# Shaping a nanobody against DNA polymerase III subunit chi

The starting design is a nanobody that sits against several loops and a neighboring helix of its target, the chi subunit of DNA polymerase III from Gammaproteobacteria.

Target sequence: MPVESPLNAATPRVDFYVLSASGAGARLNFTCRLTEKAYKLDTKVHAHVAGTAQARQLDELLWTFRQGSFIPHEITGKSAEQPTPVTIGHASEVTLSGDLLINLAEIIPPFFDQFTRVAEIIDSSLESKQCGRERFSFYRDNGYEIKTHNL

Starting nanobody: QVQLVESGGGLVQAGGSLRLSCAASGNISSHYRVGWYRQTPGSQRELVATILLNEPSSAGNTNYVDSVKGRFTISGDNAKNTVYLQMSSLKPEDTAVYYCNLKYFLNSGRPLKMYWGQGTQVTVSS

Predicted structure:
Amino acid sequence: MPVESPLNAATPRVDFYVLSASGAGARLNFTCRLTEKAYKLDTKVHAHVAGTAQARQLDELLWTFRQGSFIPHEITGKSAEQPTPVTIGHASEVTLSGDLLINLAEIIPPFFDQFTRVAEIIDSSLESKQCGRERFSFYRDNGYEIKTHNL
Amino acid sequence: QVQLVESGGGLVQAGGSLRLSCAASGNISSHYRVGWYRQTPGSQRELVATILLNEPSSAGNTNYVDSVKGRFTISGDNAKNTVYLQMSSLKPEDTAVYYCNLKYFLNSGRPLKMYWGQGTQVTVSS
Repeated sequence: MPVESPLNAATPRVDFYVLSASGAGARLNFTCRLTEKAYKLDTKVHAHVAGTAQARQLDELLWTFRQGSFIPHEITGKSAEQPTPVTIGHASEVTLSGDLLINLAEIIPPFFDQFTRVAEIIDSSLESKQCGRERFSFYRDNGYEIKTHNL
Repeated sequence: QVQLVESGGGLVQAGGSLRLSCAASGNISSHYRVGWYRQTPGSQRELVATILLNEPSSAGNTNYVDSVKGRFTISGDNAKNTVYLQMSSLKPEDTAVYYCNLKYFLNSGRPLKMYWGQGTQVTVSS
């Protein structure tokens, strides 16, 4: 444990969503559903993805995952401020803040603690679970509140 | 392992100025993020300001919470492994323990490493 812990009312609260389904599509589809729920609650969302290809996949899926769903969103490479309620990006060398960070990448972006909540999305594949355990250990060892949701 | 040492806190009258320093021991070679946070008893630790320090250094990668914007300035000196928080026009509500936080990636994007300093008290009297 670090010499000093942010346990005293530290943000973010971290939610791990462990999916029973495997594959990149399962994580993206869940992310769309979580994003829609958050948007309907006036929650500012940033989805952190692994790279440009995944950013485009999520961008397209948000338009098409459910008929009649219209969630204003845009892809961003960097931003000091979010003008739209939902943004998608993969850069770690930027400054971002908001309400909900949805992490689809293998790494934890360093701006994670500028959000009130973090959603870590884990599918059933071995690789996803291995990377997820590493991220879980980071949050645990640094004293963040963690909830796990097995779906 | 990295250690962070904050200094520059103290007692100051409202309207005054202080400069906080956060010196990092160890070799933090490339891209890292430093933040200043503050905390009052019974409250959450609040982000105050952040700076991204790259090689080469980029002064344009700063961020501030609204309550300090225009009054506080975060800056870095990579040669000294030191980050500063220049605080001006101080108000009693700025009274808190100020903590330095360092984040960097150990190997090309992972794992993320994070360190906290011990904190330095800032007290602003009316």

Residues are numbered sequentially along each chain, not by an antibody scheme. The nanobody's third binding loop, CDR3, covers a largely hydrophobic target patch that includes I107, I108, P110, F112 and F138. CDR1 and CDR2 reach target S92 and E93, while framework contacts include target D113 and Q114. All structures and effects on binding here are computed, and none has been tested experimentally.

## 1. N54L

Problem: Binder N54, in CDR2, has no stable contact with the target. What does a hydrophobic leucine do here?

Solution: The substitution is predicted to be neutral, so the starting design remains the parent, the design each candidate is built on and compared with. Leucine finds no partner either, which probably explains the result, although binder R110 gains a contact with target C131.

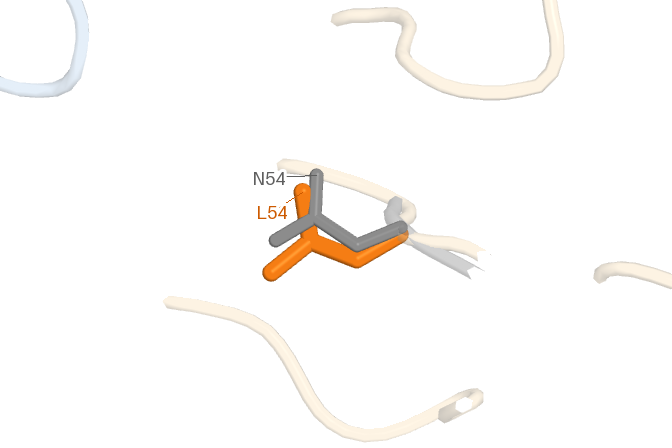
N54L, with the old binder overlaid on the new pose, the old side chain gray and the new orange; target residues, otherwise blue, are too distant to appear. In every panel, a dashed line is a polar contact in that particular model; the description keeps to bonds found in a majority of the models.

## 2. K103H

Problem: Binder K103, in CDR3, lies against target P110 and forms a salt bridge with D113. Can histidine stand in?

Solution: K103H is predicted to be strongly deleterious. The nanobody has no reliable placement, plausibly because histidine, shorter and mostly uncharged, cannot maintain the salt bridge.

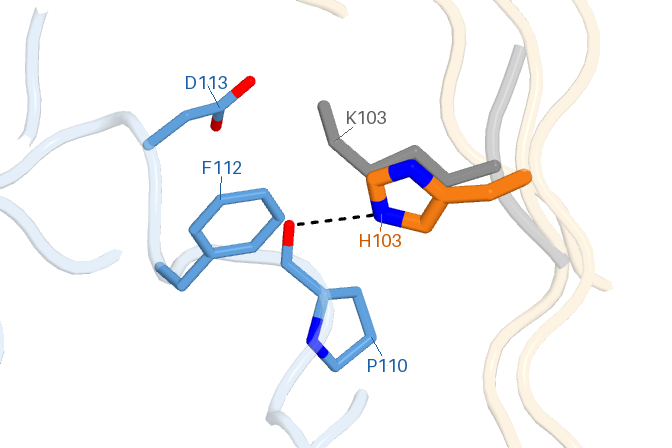
K103H beside target P110, F112 and D113.

## 3. L112S

Problem: Binder L112, in CDR3, nestles among target I108, P110, F112 and F138. How does serine fare?

Solution: The prediction is strongly deleterious, and the binding geometry becomes uncertain. A small polar side chain probably leaves this hydrophobic patch poorly covered.

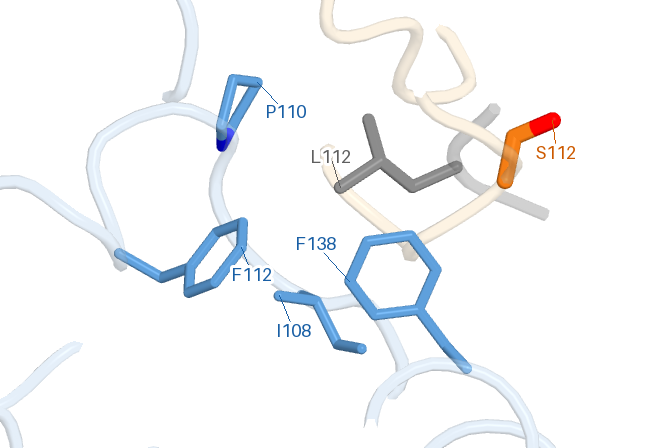
L112S overlaid on the parent's pose, with target I108, P110, F112 and F138.

## 4. F105Y+P111H

Problem: In the binder's CDR3, F105 touches target I107 and P110, while P111 has no consistent partner. What happens when both gain polar groups?

Solution: The pair is predicted to be beneficial, and this candidate becomes the parent. The pose shifts and binder R110 leaves target I107. Y105 still touches I107 and hydrogen-bonds to the target's I108 backbone, while H111 rests against target E134 and hydrogen-bonds to it. The added bonds may explain the gain, but neither substitution can be credited alone.

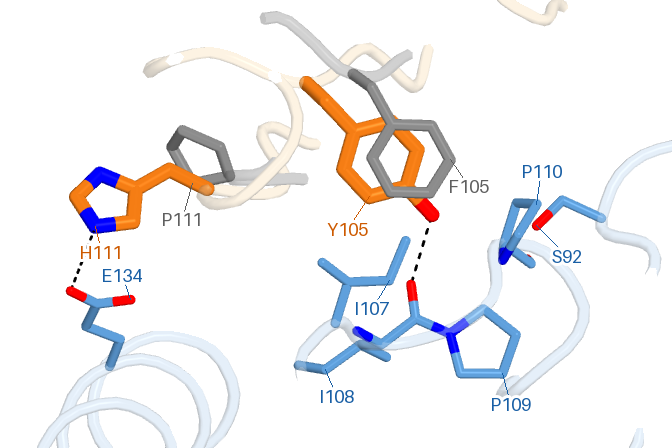
F105Y+P111H with target S92, I107, I108, P109, P110 and E134.

## 5. Y32N

Problem: Binder Y32, in CDR1, makes no lasting target contact. Does a smaller asparagine matter?

Solution: Y32N is predicted to be beneficial and joins the parent. N32 makes no lasting contact either, so the contacts do not explain the gain.

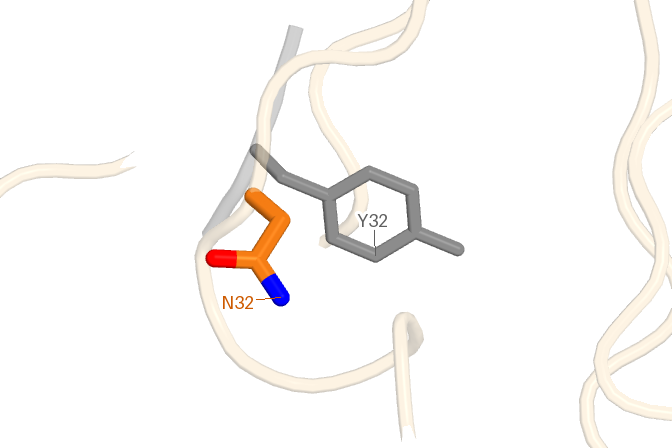
Y32N, with no target residue near enough to draw.

## 6. R33W+L52V

Problem: In the current parent, CDR1's R33 forms a salt bridge with target E93 and touches P110, while CDR2's L52 grazes E93. What do tryptophan and valine change?

Solution: Together they are predicted to be neutral, and the parent stays. W33 touches target S92 and P110 and hydrogen-bonds to the S92 backbone, while V52 meets E93. As the pose shifts, binder H31 bonds to E93, but framework Q44 and R45 lose hydrogen bonds. Gains and losses appear to cancel.

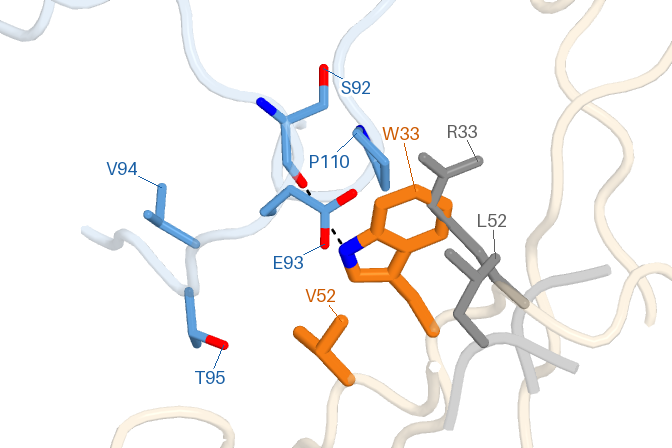
R33W+L52V with target S92, E93, V94, T95 and P110.

## 7. L52V+Y104F

Problem: Binder L52 only brushes target E93, and CDR3's Y104 has no regular partner. What comes of trimming both?

Solution: This candidate is predicted to be neutral and is not kept. Neither new residue holds a target contact, suggesting that both positions are peripheral. In a shifted pose, binder R33 trades its salt bridge for hydrogen bonds to target S92, V94 and T95, while binder Q44 loses hydrogen bonds.

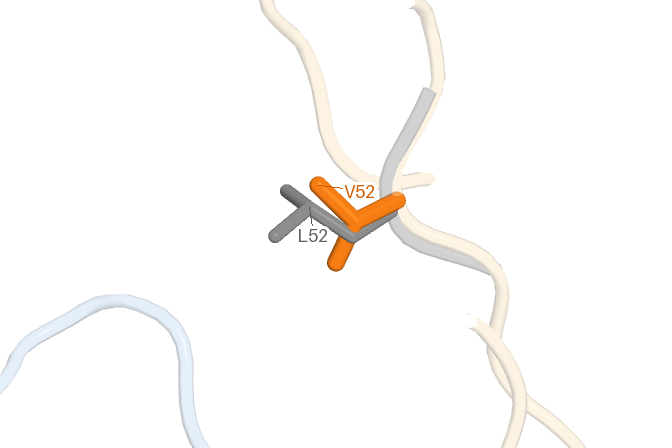
L52V, with the old binder overlaid on the new pose and no target residue within drawing range.

## 8. R33P+K103R

Problem: Binder R33 pairs with target E93 and touches P110. Binder K103 now touches target P110 and F112, bonds to the P110 backbone and pairs with D113. How do proline and arginine compare?

Solution: The combination is predicted to be deleterious. R103 keeps lysine's interactions except with F112, whereas P33 loses touch with the target. Losing the E93 salt bridge could be responsible, but so could proline's rigidity or arginine's bulk.

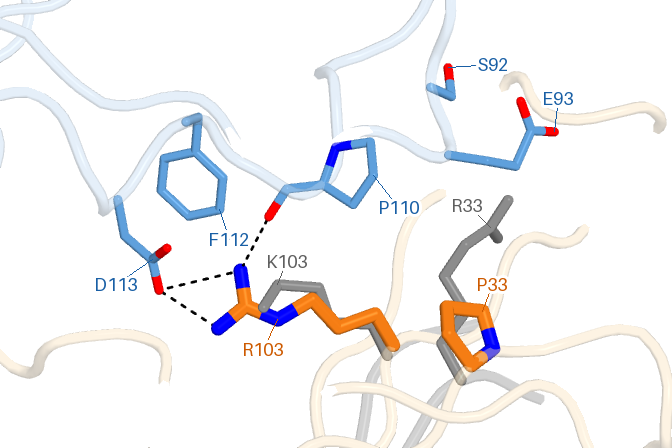
R33P+K103R with target S92, E93, P110, F112 and D113.

## 9. K103V+M114S

Problem: Binder K103 pairs with target D113, and CDR3's M114 lies against target F112, F138, N142 and Y144. Do smaller side chains suit these sites?

Solution: A strongly deleterious effect is predicted, with no dependable pose. The candidate removes both a charge and hydrophobic bulk, and either loss could matter.

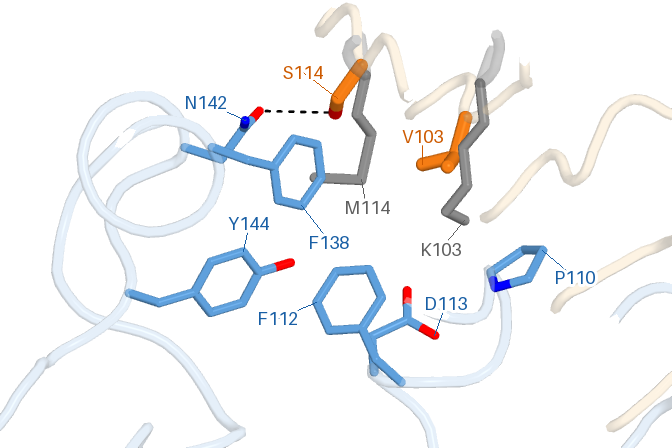
K103V+M114S with target P110, F112, D113, F138, N142 and Y144.

## 10. Y105W+R110I

Problem: Binder Y105 touches target I107 and bonds to the I108 backbone, while CDR3's R110 now forms a salt bridge with target E134. What if both become more hydrophobic?

Solution: The pair is predicted to be strongly deleterious. W105 contacts target P110 instead, I110 only skims I107 and E134, and framework Q44 and R45 lose hydrogen bonds. The new nonpolar contacts probably cannot replace the lost polar ones.

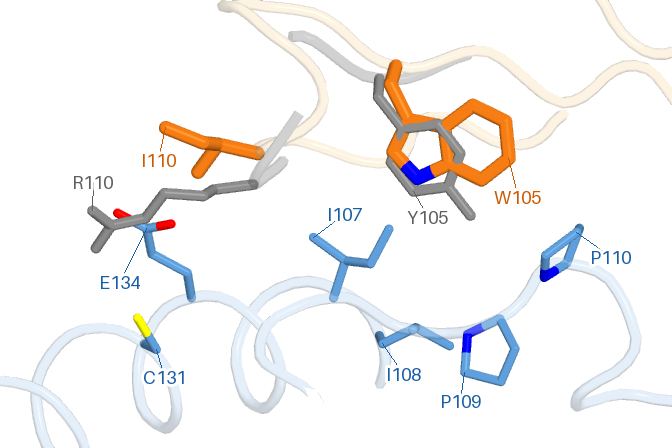
Y105W+R110I with target I107, I108, P109, P110, C131 and E134.

## 11. H31L

Problem: Binder H31, in CDR1, has no persistent target contact in the parent. Does leucine make a difference?

Solution: H31L is predicted to be deleterious. L31 also lacks a partner. Binder R33 gains a hydrogen bond to the target's S92 backbone and binder Q44 loses its bond to F115, an exchange that offers no clear explanation.

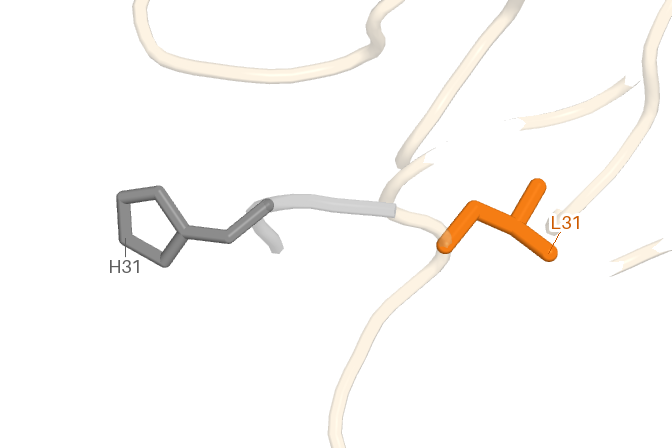
H31L, with the old binder overlaid on the new pose and no target residue close enough to show.

## 12. K103F

Problem: Binder K103 touches nonpolar target P110 and F112 as well as charged D113. How does an aromatic ring fit?

Solution: The prediction is strongly deleterious. In a shifted pose, F103 contacts target P110, F112 and F138 but makes neither the salt bridge nor the backbone hydrogen bond. Hydrophobic contact alone seems insufficient here.

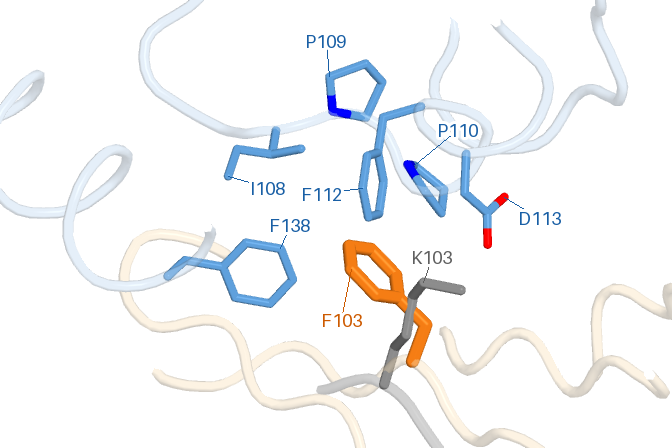
K103F among target I108, P109, P110, F112, D113 and F138.

## 13. S57T

Problem: Binder S57, in CDR2, does not consistently reach the target. What does threonine's extra methyl group do?

Solution: S57T is predicted to be neutral, probably because threonine also stays out of the interface. The parent is unchanged.

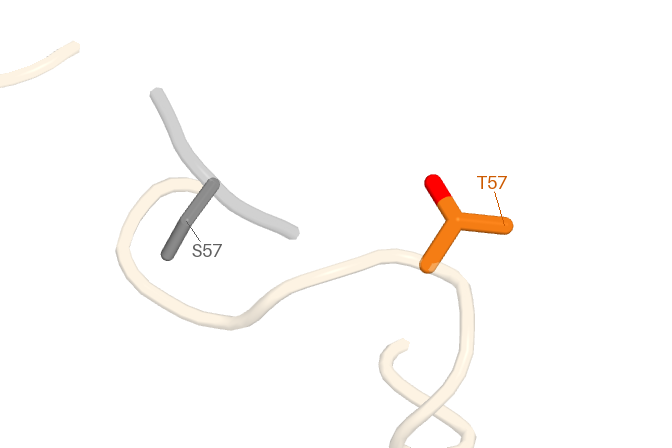
S57T, with the old binder overlaid on the new pose and no target residue near enough to appear.

## 14. Y105W

Problem: Binder Y105 engages target I107 and the I108 backbone. What does tryptophan do when binder R110 is left in place?

Solution: Alone, Y105W is predicted to be deleterious. W105 trades tyrosine's contacts for target P110, suggesting that the hydroxyl's bond to the backbone matters. The penalty is smaller than in candidate 10, implying that R110I adds harm there.

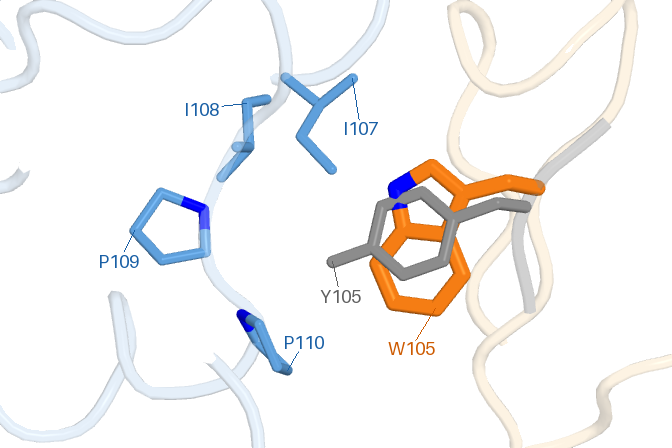
Y105W beside target I107, I108, P109 and P110.

## 15. K103T

Problem: Binder K103 spans target P110, F112 and D113. Can a short polar threonine serve?

Solution: This substitution is predicted to be deleterious. T103 only touches P110. The pose shifts, and binder R33 leaves target E93 to take over the D113 salt bridge and the P110 backbone bond. That compensation may be why threonine costs less than histidine or phenylalanine.

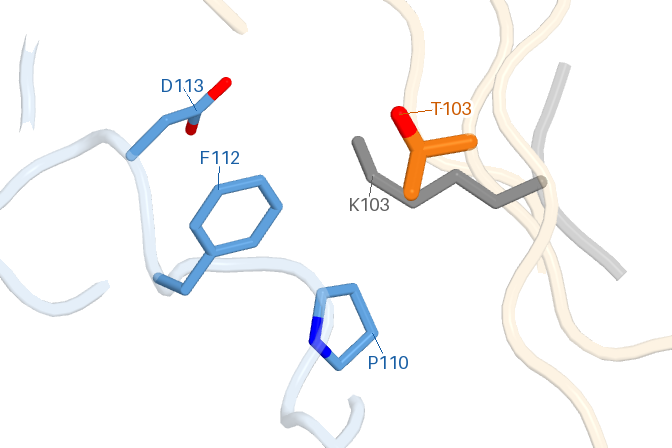
K103T with target P110, F112 and D113.

## What this target wants

The best design overall is candidate 5, which carries Y32N+F105Y+P111H. It is predicted to bind better than the start, with a confidently modeled interface.

Final nanobody: QVQLVESGGGLVQAGGSLRLSCAASGNISSHNRVGWYRQTPGSQRELVATILLNEPSSAGNTNYVDSVKGRFTISGDNAKNTVYLQMSSLKPEDTAVYYCNLKYYLNSGRHLKMYWGQGTQVTVSS

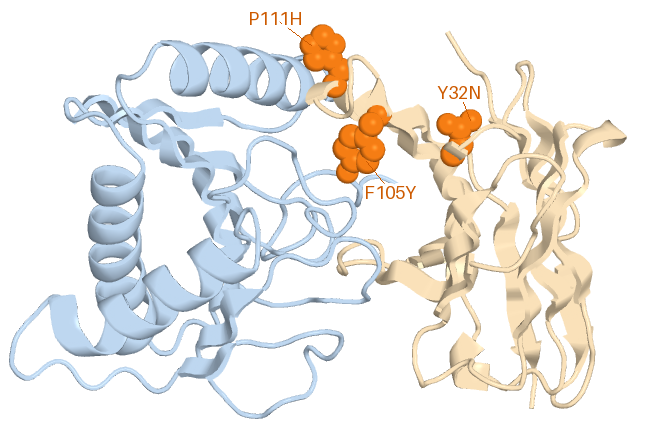
The final complex, with the target pale blue, the binder pale orange and the Y32N, F105Y and P111H side chains as orange spheres.

The predictions favor a CDR3 that combines hydrophobic coverage with well-placed polar groups. Binder L112 and M114 supply nonpolar bulk over target I108, F112 and F138. Lysine suits binder position 103, apparently because it can lie along target P110 and F112 while carrying a positive charge to D113. Tyrosine at 105 bonds to the target's I108 backbone, and binder R110 and H111 offer charge and hydrogen bonding to target E134.

Around this center, binder R33 pairs with target E93, and framework Y37, Q44, R45 and L47 hydrogen-bond to the target stretch from D113 to F115. In CDR1, the predictions prefer asparagine to tyrosine at 32 and histidine to leucine at 31, for reasons the contacts leave open.

They disfavor replacing binder K103, putting a small polar residue at 112, enlarging 105 to tryptophan, and trading CDR3's salt bridges for hydrophobic contact.